The site on this bacterial YgiT-type zinc finger domain-containing protein poses a mixed chemical problem. Its strands offer backbone groups that need precisely placed hydrogen-bond partners, while its helices and loops intersperse nonpolar side chains with charges of both signs. An antibody Fv has to cover the greasy patches without stripping water from polar groups that it cannot satisfy. The structures and binding effects described here all come from computation, not experiment.

The target sequence is: MICDVCGQGNARIRFLSRSYGKGETLLVIENVPVVSCPDCGESYLTAETLHQIDRIKRERKTLSVERPVEVATFA

The starting Fv is: VH: QVQLVQSGAEVKKPGASVKVSCKASGYTFTKYDMEWVRQAPRQGLEWMGEIDPKRGTTRLNQKFKDRVTMTRDTSTSTVYMELSSLRSEDTAVYYCARYDEIGGFAYWGQGTLVTVSS VL: DIVMTQTPLSLSVTPGQPASISCRSSQSLFSENYPDGLYWYLHKPGQPPQLLIYEIIFRFSGVPDRFSGSGSGTDFTLKISRVEAEDVGVYYCMQDNEDSATFGGGTKVEIK

In silico complex, binder last:
């Protein structure tokens, strides 16, 4: 696919987990599609993906499940 | 109705310290980090650091780390920024701002003018 | 620290005409595990700064739809489709990552 940064045609989709918010507001979104270009080394999220993330953030009560998370603090 | 109300303007001499307060209301004080940003006359915005009001821990701009102290009082929902060893270039308007859950510094105090003059 | 460079330093716009402000970061703002932390603020005289755009493209609550953000990597743009008198002020881009936040130098927008 075409890279929006350098214009070359070798960009690929890969999937990441991303963390949004901090502390008690933390939200983890899994399987986020990321465009990665081997030619220029850039990665980015498409506008469509950003809009999906924003919807998940706004509707997190219905689109997310709560799971306990172990948190360690480096001293 | 998130509200951040800052202490009043201050005039200081070089070498002194200033402590600016920011009283928060309208939300759970300990849930969100508080930011400090300043603007000197005819200059841009400059981030000074942030405080986690639940833990009291801070992240500081390296430019200020030796002169700035950020603290909070959870019983009064107030954060403080103290800048020591003041210089004339520290003359600025100092803002507190709260990070929004959706993103960015969405809520700002009214600003506190600190004037450093000999 | 990431340096944010804005161009132009100022612009004078006829009311009703478009305006475009560029922001360039010294390194890519993409992060593997964290949001793309690119924001736009407007600072009007006598008021605190106000958030316009968060996460590159999203308008904050109450921001008119004539404002739009775009970009990726190191190059970002704020556009005002039709400048109004209330849009006068200094516009700042900001990056915010786990380590620090840095503002661009500002772009003054005025009506001619």
């Amino acid at each position: 696919m075409i890279c929006d940064v350098c214009g070359q045609g070798n960009a690929r989709i890969r999937f990441l987990s991303r963390s949004y918010g901090k502390g008690e507001t933390l939200l983890v979104i899994e399987n986020v599609p990321v465009v990665s270009c081997p030619d220029c080394g850039e990665s980015y999220l498409t506008a469509e993906t950003l809009h999906q993330i924003d919807r998940i953030k706004r509707e997190r009560k219905t689109l997310s499940v709560e799971r306990p998370v172990e948190v360690a603090t480096f001293a | 109705q998130v509200q951040l109300v800052q202490s009043g303007a201050e005039v200081k001499k070089p070498g002194a310290s200033v402590k600016v307060s920011c009283k928060a209301s309208g939300y759970t004080f300990t849930k969100y980090d508080m930011e400090w940003v300043r603007q000197a006359p005819r200059q841009g915005l400059e981030w000074m650091g942030e405080i986690d009001p639940k833990r009291g821990t801070t992240r500081l701009n390296q430019k200020f780390k030796d002169r700035v102290t950020m603290t909070r009082d959870t019983s009064t929902s107030t954060v403080y920024m103290e800048l020591s060893s003041l210089r004339s270039e520290d003359t600025a308007v100092y803002y507190c701002a709260r990070y929004d859950e959706i993103g960015g510094f969405a809520y700002w105090g009214q600003g506190t003018l600190v004037t450093v003059s000999s | 620290d990431i340096v944010m460079t804005q161009t132009p330093l100022s612009l004078s716009v006829t009311p009703g005409q478009p305006a475009s402000i560029s922001c360039r970061s010294s390194q890519s703002l993409f992060s593997e595990n964290y949001p793309d932390g690119l924001y736009w603020y407007l600072h009007k005289p006598g008021q605190p700064p106000q958030l316009l755009i968060y996460e590159i493209i999203f308008r904050f609550s109450g921001v008119p739809d004539r404002f739009s953000g775009s970009g990726s990597g190191t190059d970002f743009t704020l556009k005002i489709s039709r400048v109004e008198a209330e849009d006068v002020g200094v516009y700042y881009c900001m990056q915010d990552n786990e380590d620090s936040a840095t503002f661009g130098g500002g772009t003054k927008v005025e009506i001619k």

Antibody residues carry H: or L: for the heavy or light chain and are numbered sequentially along each; residues without a prefix are the target's. Each variant is made from, and compared with, the best design so far, called the baseline.

The first variant is H:Ile102Asp + L:Phe30Gln. H:Ile102, in CDR-H3, hydrogen-bonds through its backbone to Lys57, and L:Phe30, in CDR-L1, nestles among Val34, Ser43, Tyr44 and Leu45. The pair is predicted to weaken binding. No reliable complex emerges, so the new contacts are unknown. Glutamine seems a poor match for that largely nonpolar patch, but the aspartate could also be responsible.

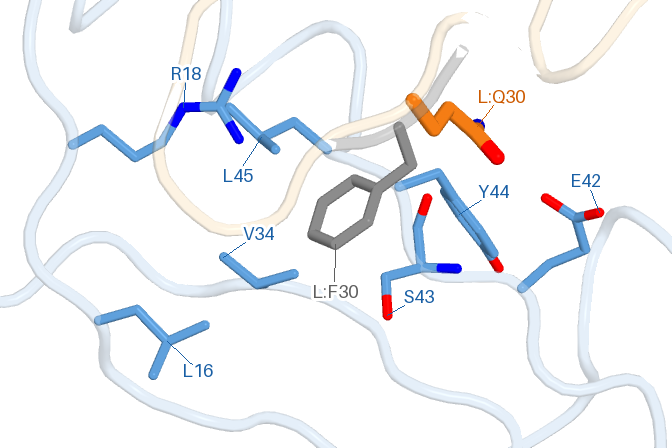
L:Phe30Gln is shown with the old side chain in gray, the new one in orange and target residues, including Val34, Tyr44 and Leu45, in blue. Dashes in these pictures mark polar contacts in a single prediction; the text counts only contacts that most of the models share.

H:Ile102Tyr + L:Phe30Arg replaces the same two residues, one bonded to Lys57 and the other seated against Val34 and its neighbours. This variant also underperforms in silico, again without a trustworthy pose. Both pairs put a polar group in place of the phenyl ring, which suggests a common cause, although both also remove the isoleucine.

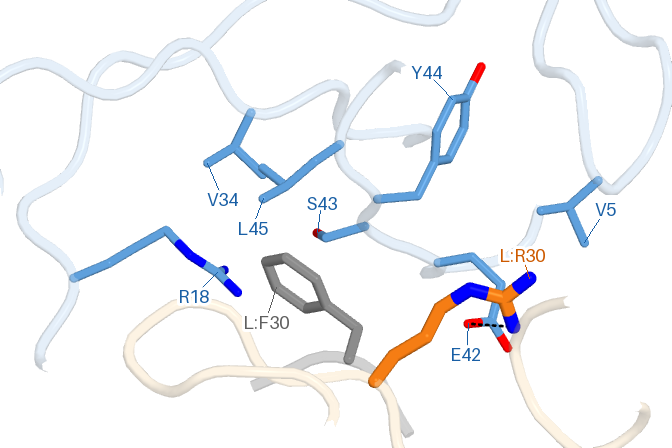
L:Phe30Arg is shown among Arg18, Val34, Ser43, Tyr44 and Leu45.

H:Arg55Leu changes a CDR-H2 arginine that only grazes Thr73. Predicted binding is about the same, and the baseline stays. The leucine finds no lasting partner, as might be expected at the rim. Salt bridges to Lys22 shift from H:Asp33 to H:Glu35 and L:Asp96 with no evident net benefit.

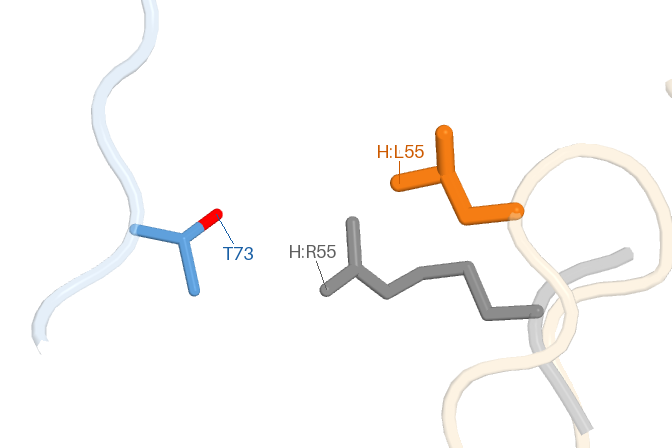
H:Arg55Leu is shown beside Thr73.

L:Asn33Asp alters a CDR-L1 residue that pairs backbone to backbone with Ser19. The variant comes out level with the baseline in silico and is not kept. Aspartate makes the same hydrogen bond, presumably because a main-chain contact asks little of the side chain.

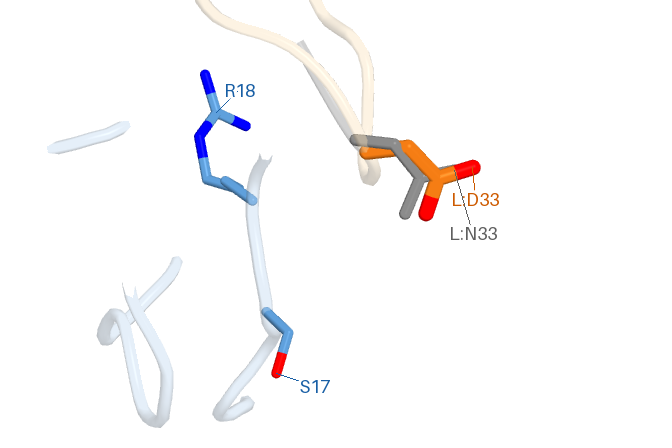
L:Asn33Asp is shown with Ser17 and Arg18.

Next door, L:Glu32Asp shortens a side chain that forms a salt bridge with Arg14 and lies against Leu16. The substitution is predicted to strengthen binding and becomes the baseline. Aspartate keeps those contacts and adds a hydrogen bond from its backbone to Arg18, while L:Asn33 reaches the backbone of Ser17. Farther away, Lys22 changes partners again and L:Tyr54 loses its bond to Arg58. Holding the same charge on a shorter tether may draw the loop closer to the strand.

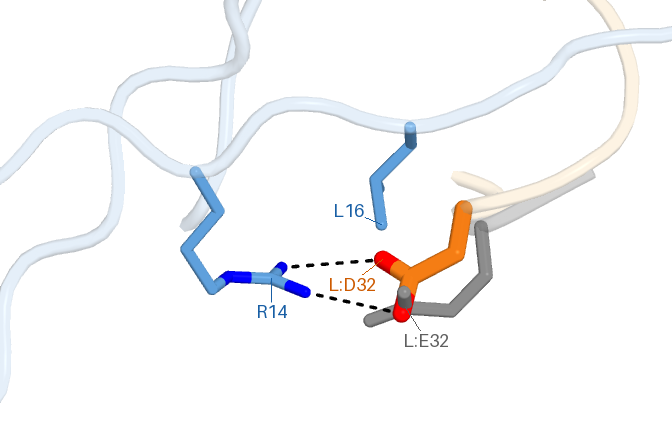
L:Glu32Asp is shown with Arg14 and Leu16.

L:Tyr54Trp enlarges a framework residue that both rests on and hydrogen-bonds to the helical Asp54. It is predicted to weaken binding severely, and the complex can no longer be placed with confidence. A likely explanation is that the indole lacks the tyrosine hydroxyl and needs more room than the helix allows.

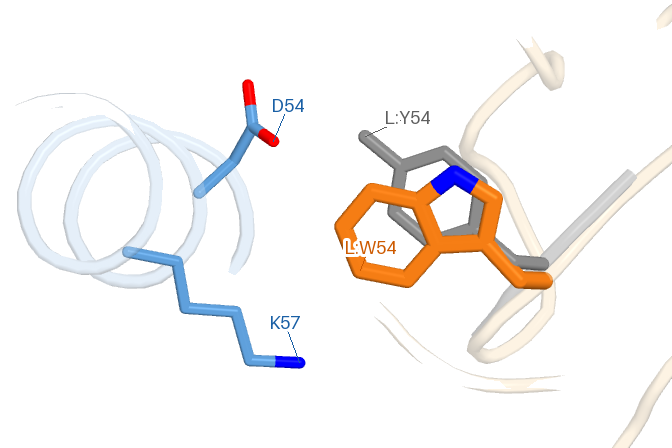
L:Tyr54Trp is shown with Asp54 and Lys57.

In L:Asn33Met + L:Phe58Trp, the outgoing asparagine bonds to the backbones of Ser17 and Ser19, and the CDR-L2 phenylalanine covers Leu50, His51 and Asp54. The combination underperforms in silico. Methionine keeps the Ser19 pairing but loses Ser17, while tryptophan covers the same helical residues as before. The salt bridge from L:Asp36 to Arg18 and the packing of L:Tyr54 on Asp54 also disappear. Either the missing amide or the bulkier ring could be at fault.

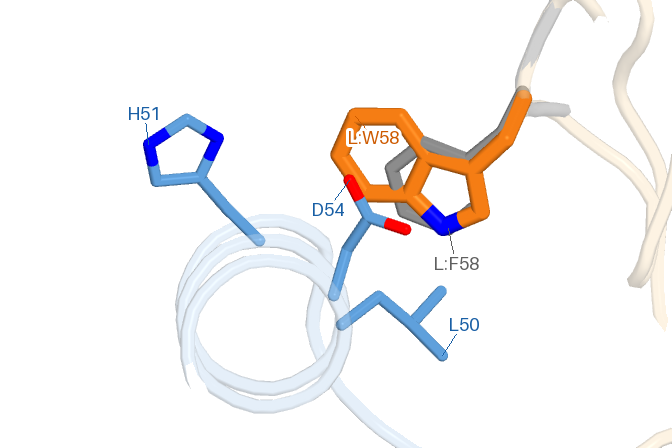
L:Phe58Trp is shown against Leu50, His51 and Asp54.

L:Glu55Tyr replaces a CDR-L2 glutamate that touches Tyr20 and forms a salt bridge with Lys57. In silico it underperforms by a wide margin, leaving no dependable structure to inspect. Probably Lys57 is deprived of a counter-charge while a large ring is forced into the space between helix and strand.

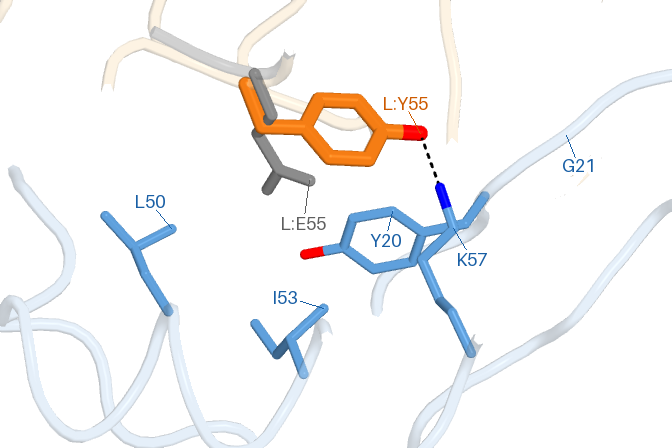
L:Glu55Tyr is shown with Tyr20, Leu50, Ile53 and Lys57.

Back in CDR-L1, L:Pro35Gly removes a ring that leans on Tyr20. This variant is predicted to strengthen binding greatly and is carried forward. Glycine makes a main-chain hydrogen bond with the backbone of Ser19. Around it, L:Tyr34 trades a bond to Arg18 for one to the Gly21 backbone, and L:Phe30 gains packing on Arg18, although the L:Asn33 bond to Ser17 and the L:Asp36 bridge to Arg18 are lost. Proline has no amide hydrogen and restricts the chain, whereas glycine can donate a hydrogen bond and turn freely. That plausibly lets the loop settle along the target strand.

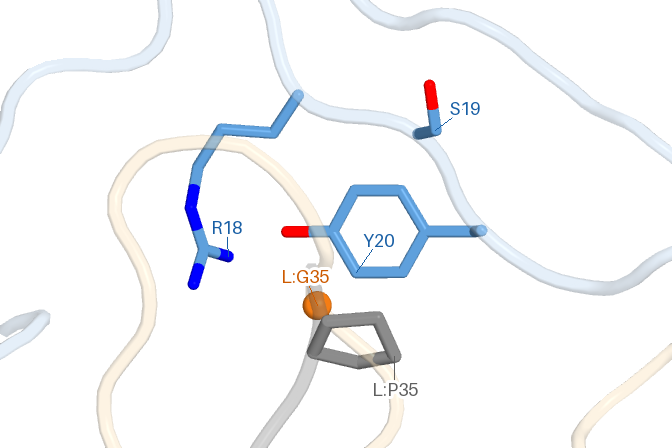
L:Pro35Gly is shown alongside Arg18, Ser19 and Tyr20.

L:Asn33Asp is now made in the glycine-containing loop, where the asparagine holds Ser19 through its backbone. Computed binding is essentially unchanged, so asparagine stays. The Ser19 bond survives, and the added charge finds no partner.

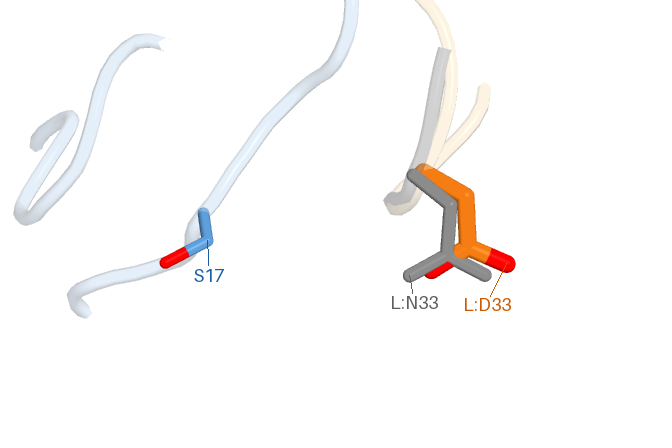
L:Asn33Asp is shown next to Ser17.

H:Arg59Gln + L:Phe58Ile changes both chains. H:Arg59, in CDR-H2, sits close to the similarly charged Lys22, and L:Phe58 lies over Leu50, His51 and Asp54. The variant outperforms the baseline in silico and replaces it. Glutamine makes no persistent target contact, and isoleucine keeps His51 and Asp54 while giving up Leu50. Neighbouring L:Ile57 picks up Ala47 and His51, and L:Ser28 bonds to Glu42, though Lys22 loses its bridges to H:Glu35 and L:Asp96. Relief of charge repulsion and an easier fit on the helix are both plausible, but their contributions cannot be separated.

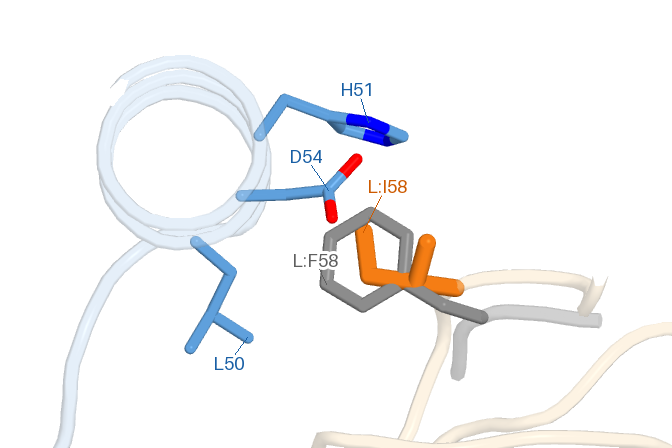
L:Phe58Ile is shown against Leu50, His51 and Asp54.

On this baseline, L:Asn33Asp again changes the residue paired with the Ser19 backbone. The predicted effect is neutral, and it is not adopted. The pairing persists and L:Asp96 regains Lys22. Amide and acid appear interchangeable here in each of these backgrounds.

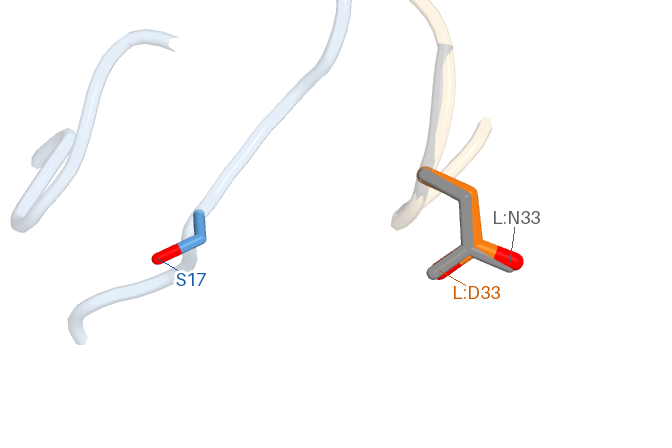
L:Asn33Asp is shown with Ser17 nearby.

H:Thr30Asn modifies a CDR-H1 residue in glancing contact with Glu24. It makes no appreciable difference in silico, and the baseline stands. Asparagine brushes Glu24 just as lightly, so the position is probably too peripheral for this exchange to matter.

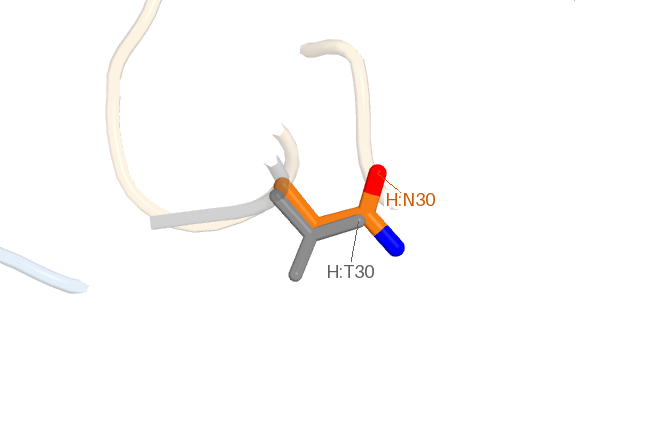
H:Thr30Asn is shown with no target residue near enough to draw.

L:Ile57Pro replaces the CDR-L2 side chain that spans Ala47, Leu50 and His51. It is predicted to weaken binding sharply. Proline reaches only Leu50, leaving the rest of that helical patch without its cover. The lost packing is a likely cause, and proline's backbone constraints may also strain the loop.

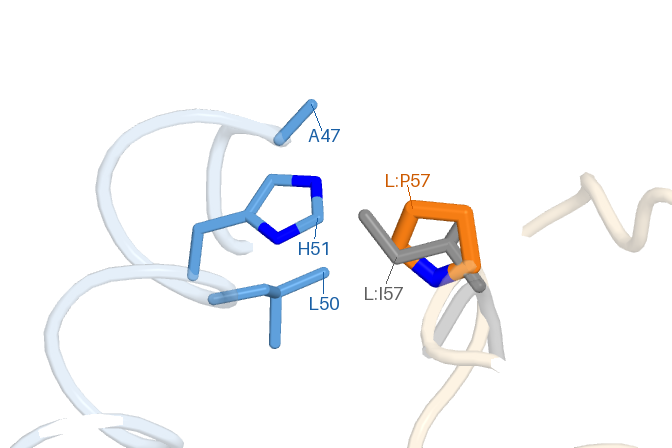
L:Ile57Pro is shown with Ala47, Leu50 and His51.

L:Asp32Phe puts an aromatic ring where the aspartate pairs with Arg14 and touches Leu16. The variant underperforms in silico. Phenylalanine packs against Leu16 and Ser43, but the Arg14 salt bridge is gone, and packing on Tyr20, Gly21 and Glu24 thins elsewhere, even as L:Asp36 regains Arg18. Taken with the glutamate comparison, this suggests that the position needs both a negative charge and a short reach.

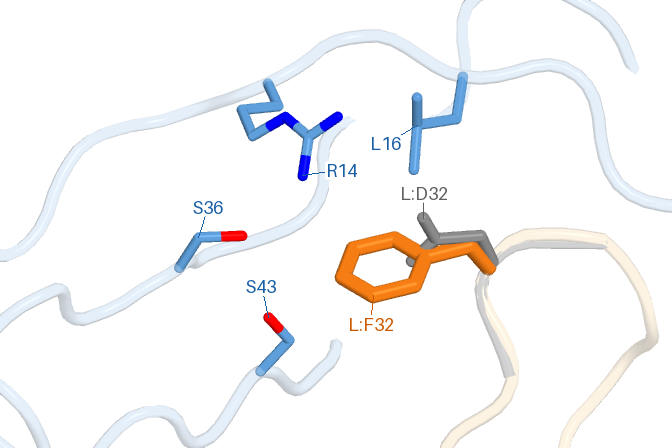
L:Asp32Phe is shown with Arg14, Leu16, Ser36 and Ser43.

H:Tyr32Phe takes the hydroxyl off a CDR-H1 ring that rests on Thr25. Predicted binding holds steady, and tyrosine is retained. Phenylalanine also rests on Thr25, implying that the ring supplies the contact and the hydroxyl adds little.

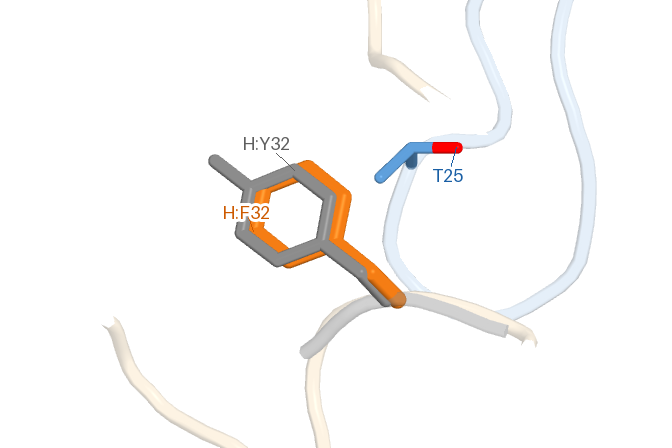
H:Tyr32Phe is shown beside Thr25.

H:Glu101Leu exchanges a CDR-H3 acid, also in contact with Thr25, for a hydrocarbon side chain. The variant roughly ties with the baseline in silico and is set aside. Leucine touches Tyr20, Thr25, Leu27 and Lys57, and takes over the backbone hydrogen bond to Lys57 from H:Ile102. Meanwhile L:Tyr34 and L:Asp36 come away from Tyr20, so the broader contact may simply be offset by what the light chain gives up.

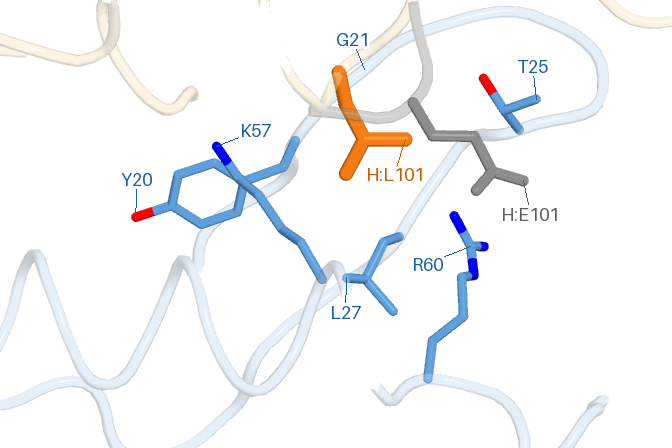
H:Glu101Leu is shown among Tyr20, Thr25, Leu27, Lys57 and Arg60.

H:Lys31Asn shortens and neutralizes a CDR-H1 residue that lies against Thr25. It is predicted to weaken binding, so lysine remains. Asparagine still touches Thr25, and the contacts do not explain the loss.

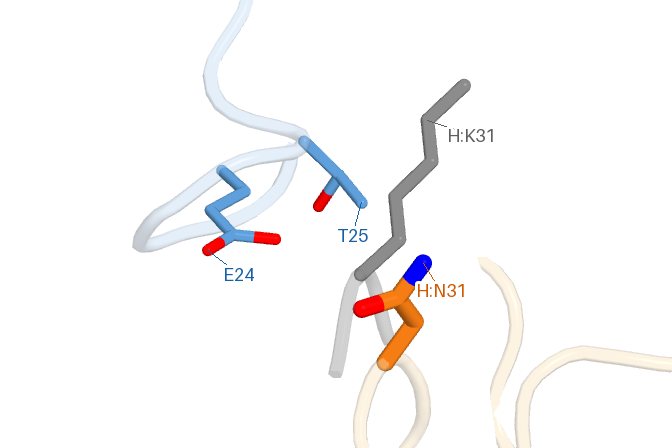
H:Lys31Asn is shown with Glu24 and Thr25.

The best design overall is H:Arg59Gln + L:Glu32Asp + L:Pro35Gly + L:Phe58Ile. It far outperforms the starting Fv in silico, and its interface is modelled with confidence.

Its sequence is: VH: QVQLVQSGAEVKKPGASVKVSCKASGYTFTKYDMEWVRQAPRQGLEWMGEIDPKRGTTQLNQKFKDRVTMTRDTSTSTVYMELSSLRSEDTAVYYCARYDEIGGFAYWGQGTLVTVSS VL: DIVMTQTPLSLSVTPGQPASISCRSSQSLFSDNYGDGLYWYLHKPGQPPQLLIYEIIIRFSGVPDRFSGSGSGTDFTLKISRVEAEDVGVYYCMQDNEDSATFGGGTKVEIK

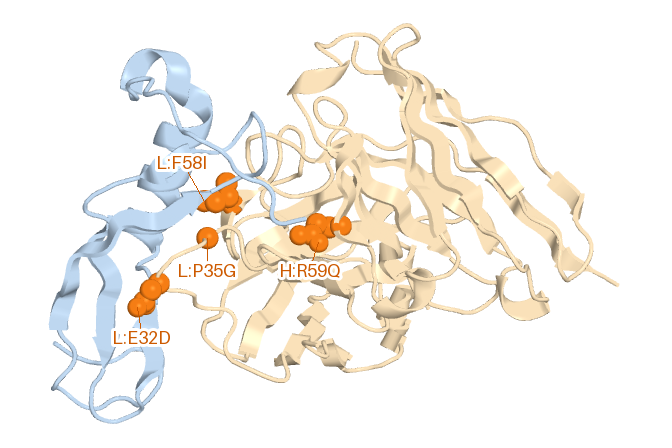
The whole final complex is shown with the target in pale blue, the Fv in pale orange and the side chains that differ from the start as orange spheres.

The predictions favor a binder that lays CDR-L1 along the target strand around Arg18 and Ser19, using the main chain of L:Ser31, L:Asn33, L:Tyr34 and L:Gly35. Glycine is strongly preferred to proline at L:35, while L:33 accepts asparagine or aspartate. L:32 does best with a short acid facing Arg14. Phenylalanine at L:30 appears to suit the patch around Val34 and Leu45, though its polar replacements are seen only together with changes to H:Ile102.

On the helical face, they favor tyrosine at L:54 for Asp54, glutamate at L:55 for Lys57, and isoleucine at L:57 to cover Ala47, Leu50 and His51. Isoleucine at L:58 is favored in combination with a neutral glutamine at H:59, which removes a positive charge near Lys22. The heavy chain meets the target loop with complementary charges, H:Glu50 to Lys22 and H:Lys54 to Glu24, although no variant tests those pairs. Lysine is preferred to asparagine at H:31, whereas H:30, H:32, H:55 and H:101 tolerate the substitutions tried.

The changes most to be avoided, by these predictions, all face the helix: tryptophan at L:54, tyrosine at L:55 and proline at L:57. No variant that introduces a larger aromatic side chain is predicted to help, and the models instead favor close backbone pairing, matched charges and compact nonpolar packing.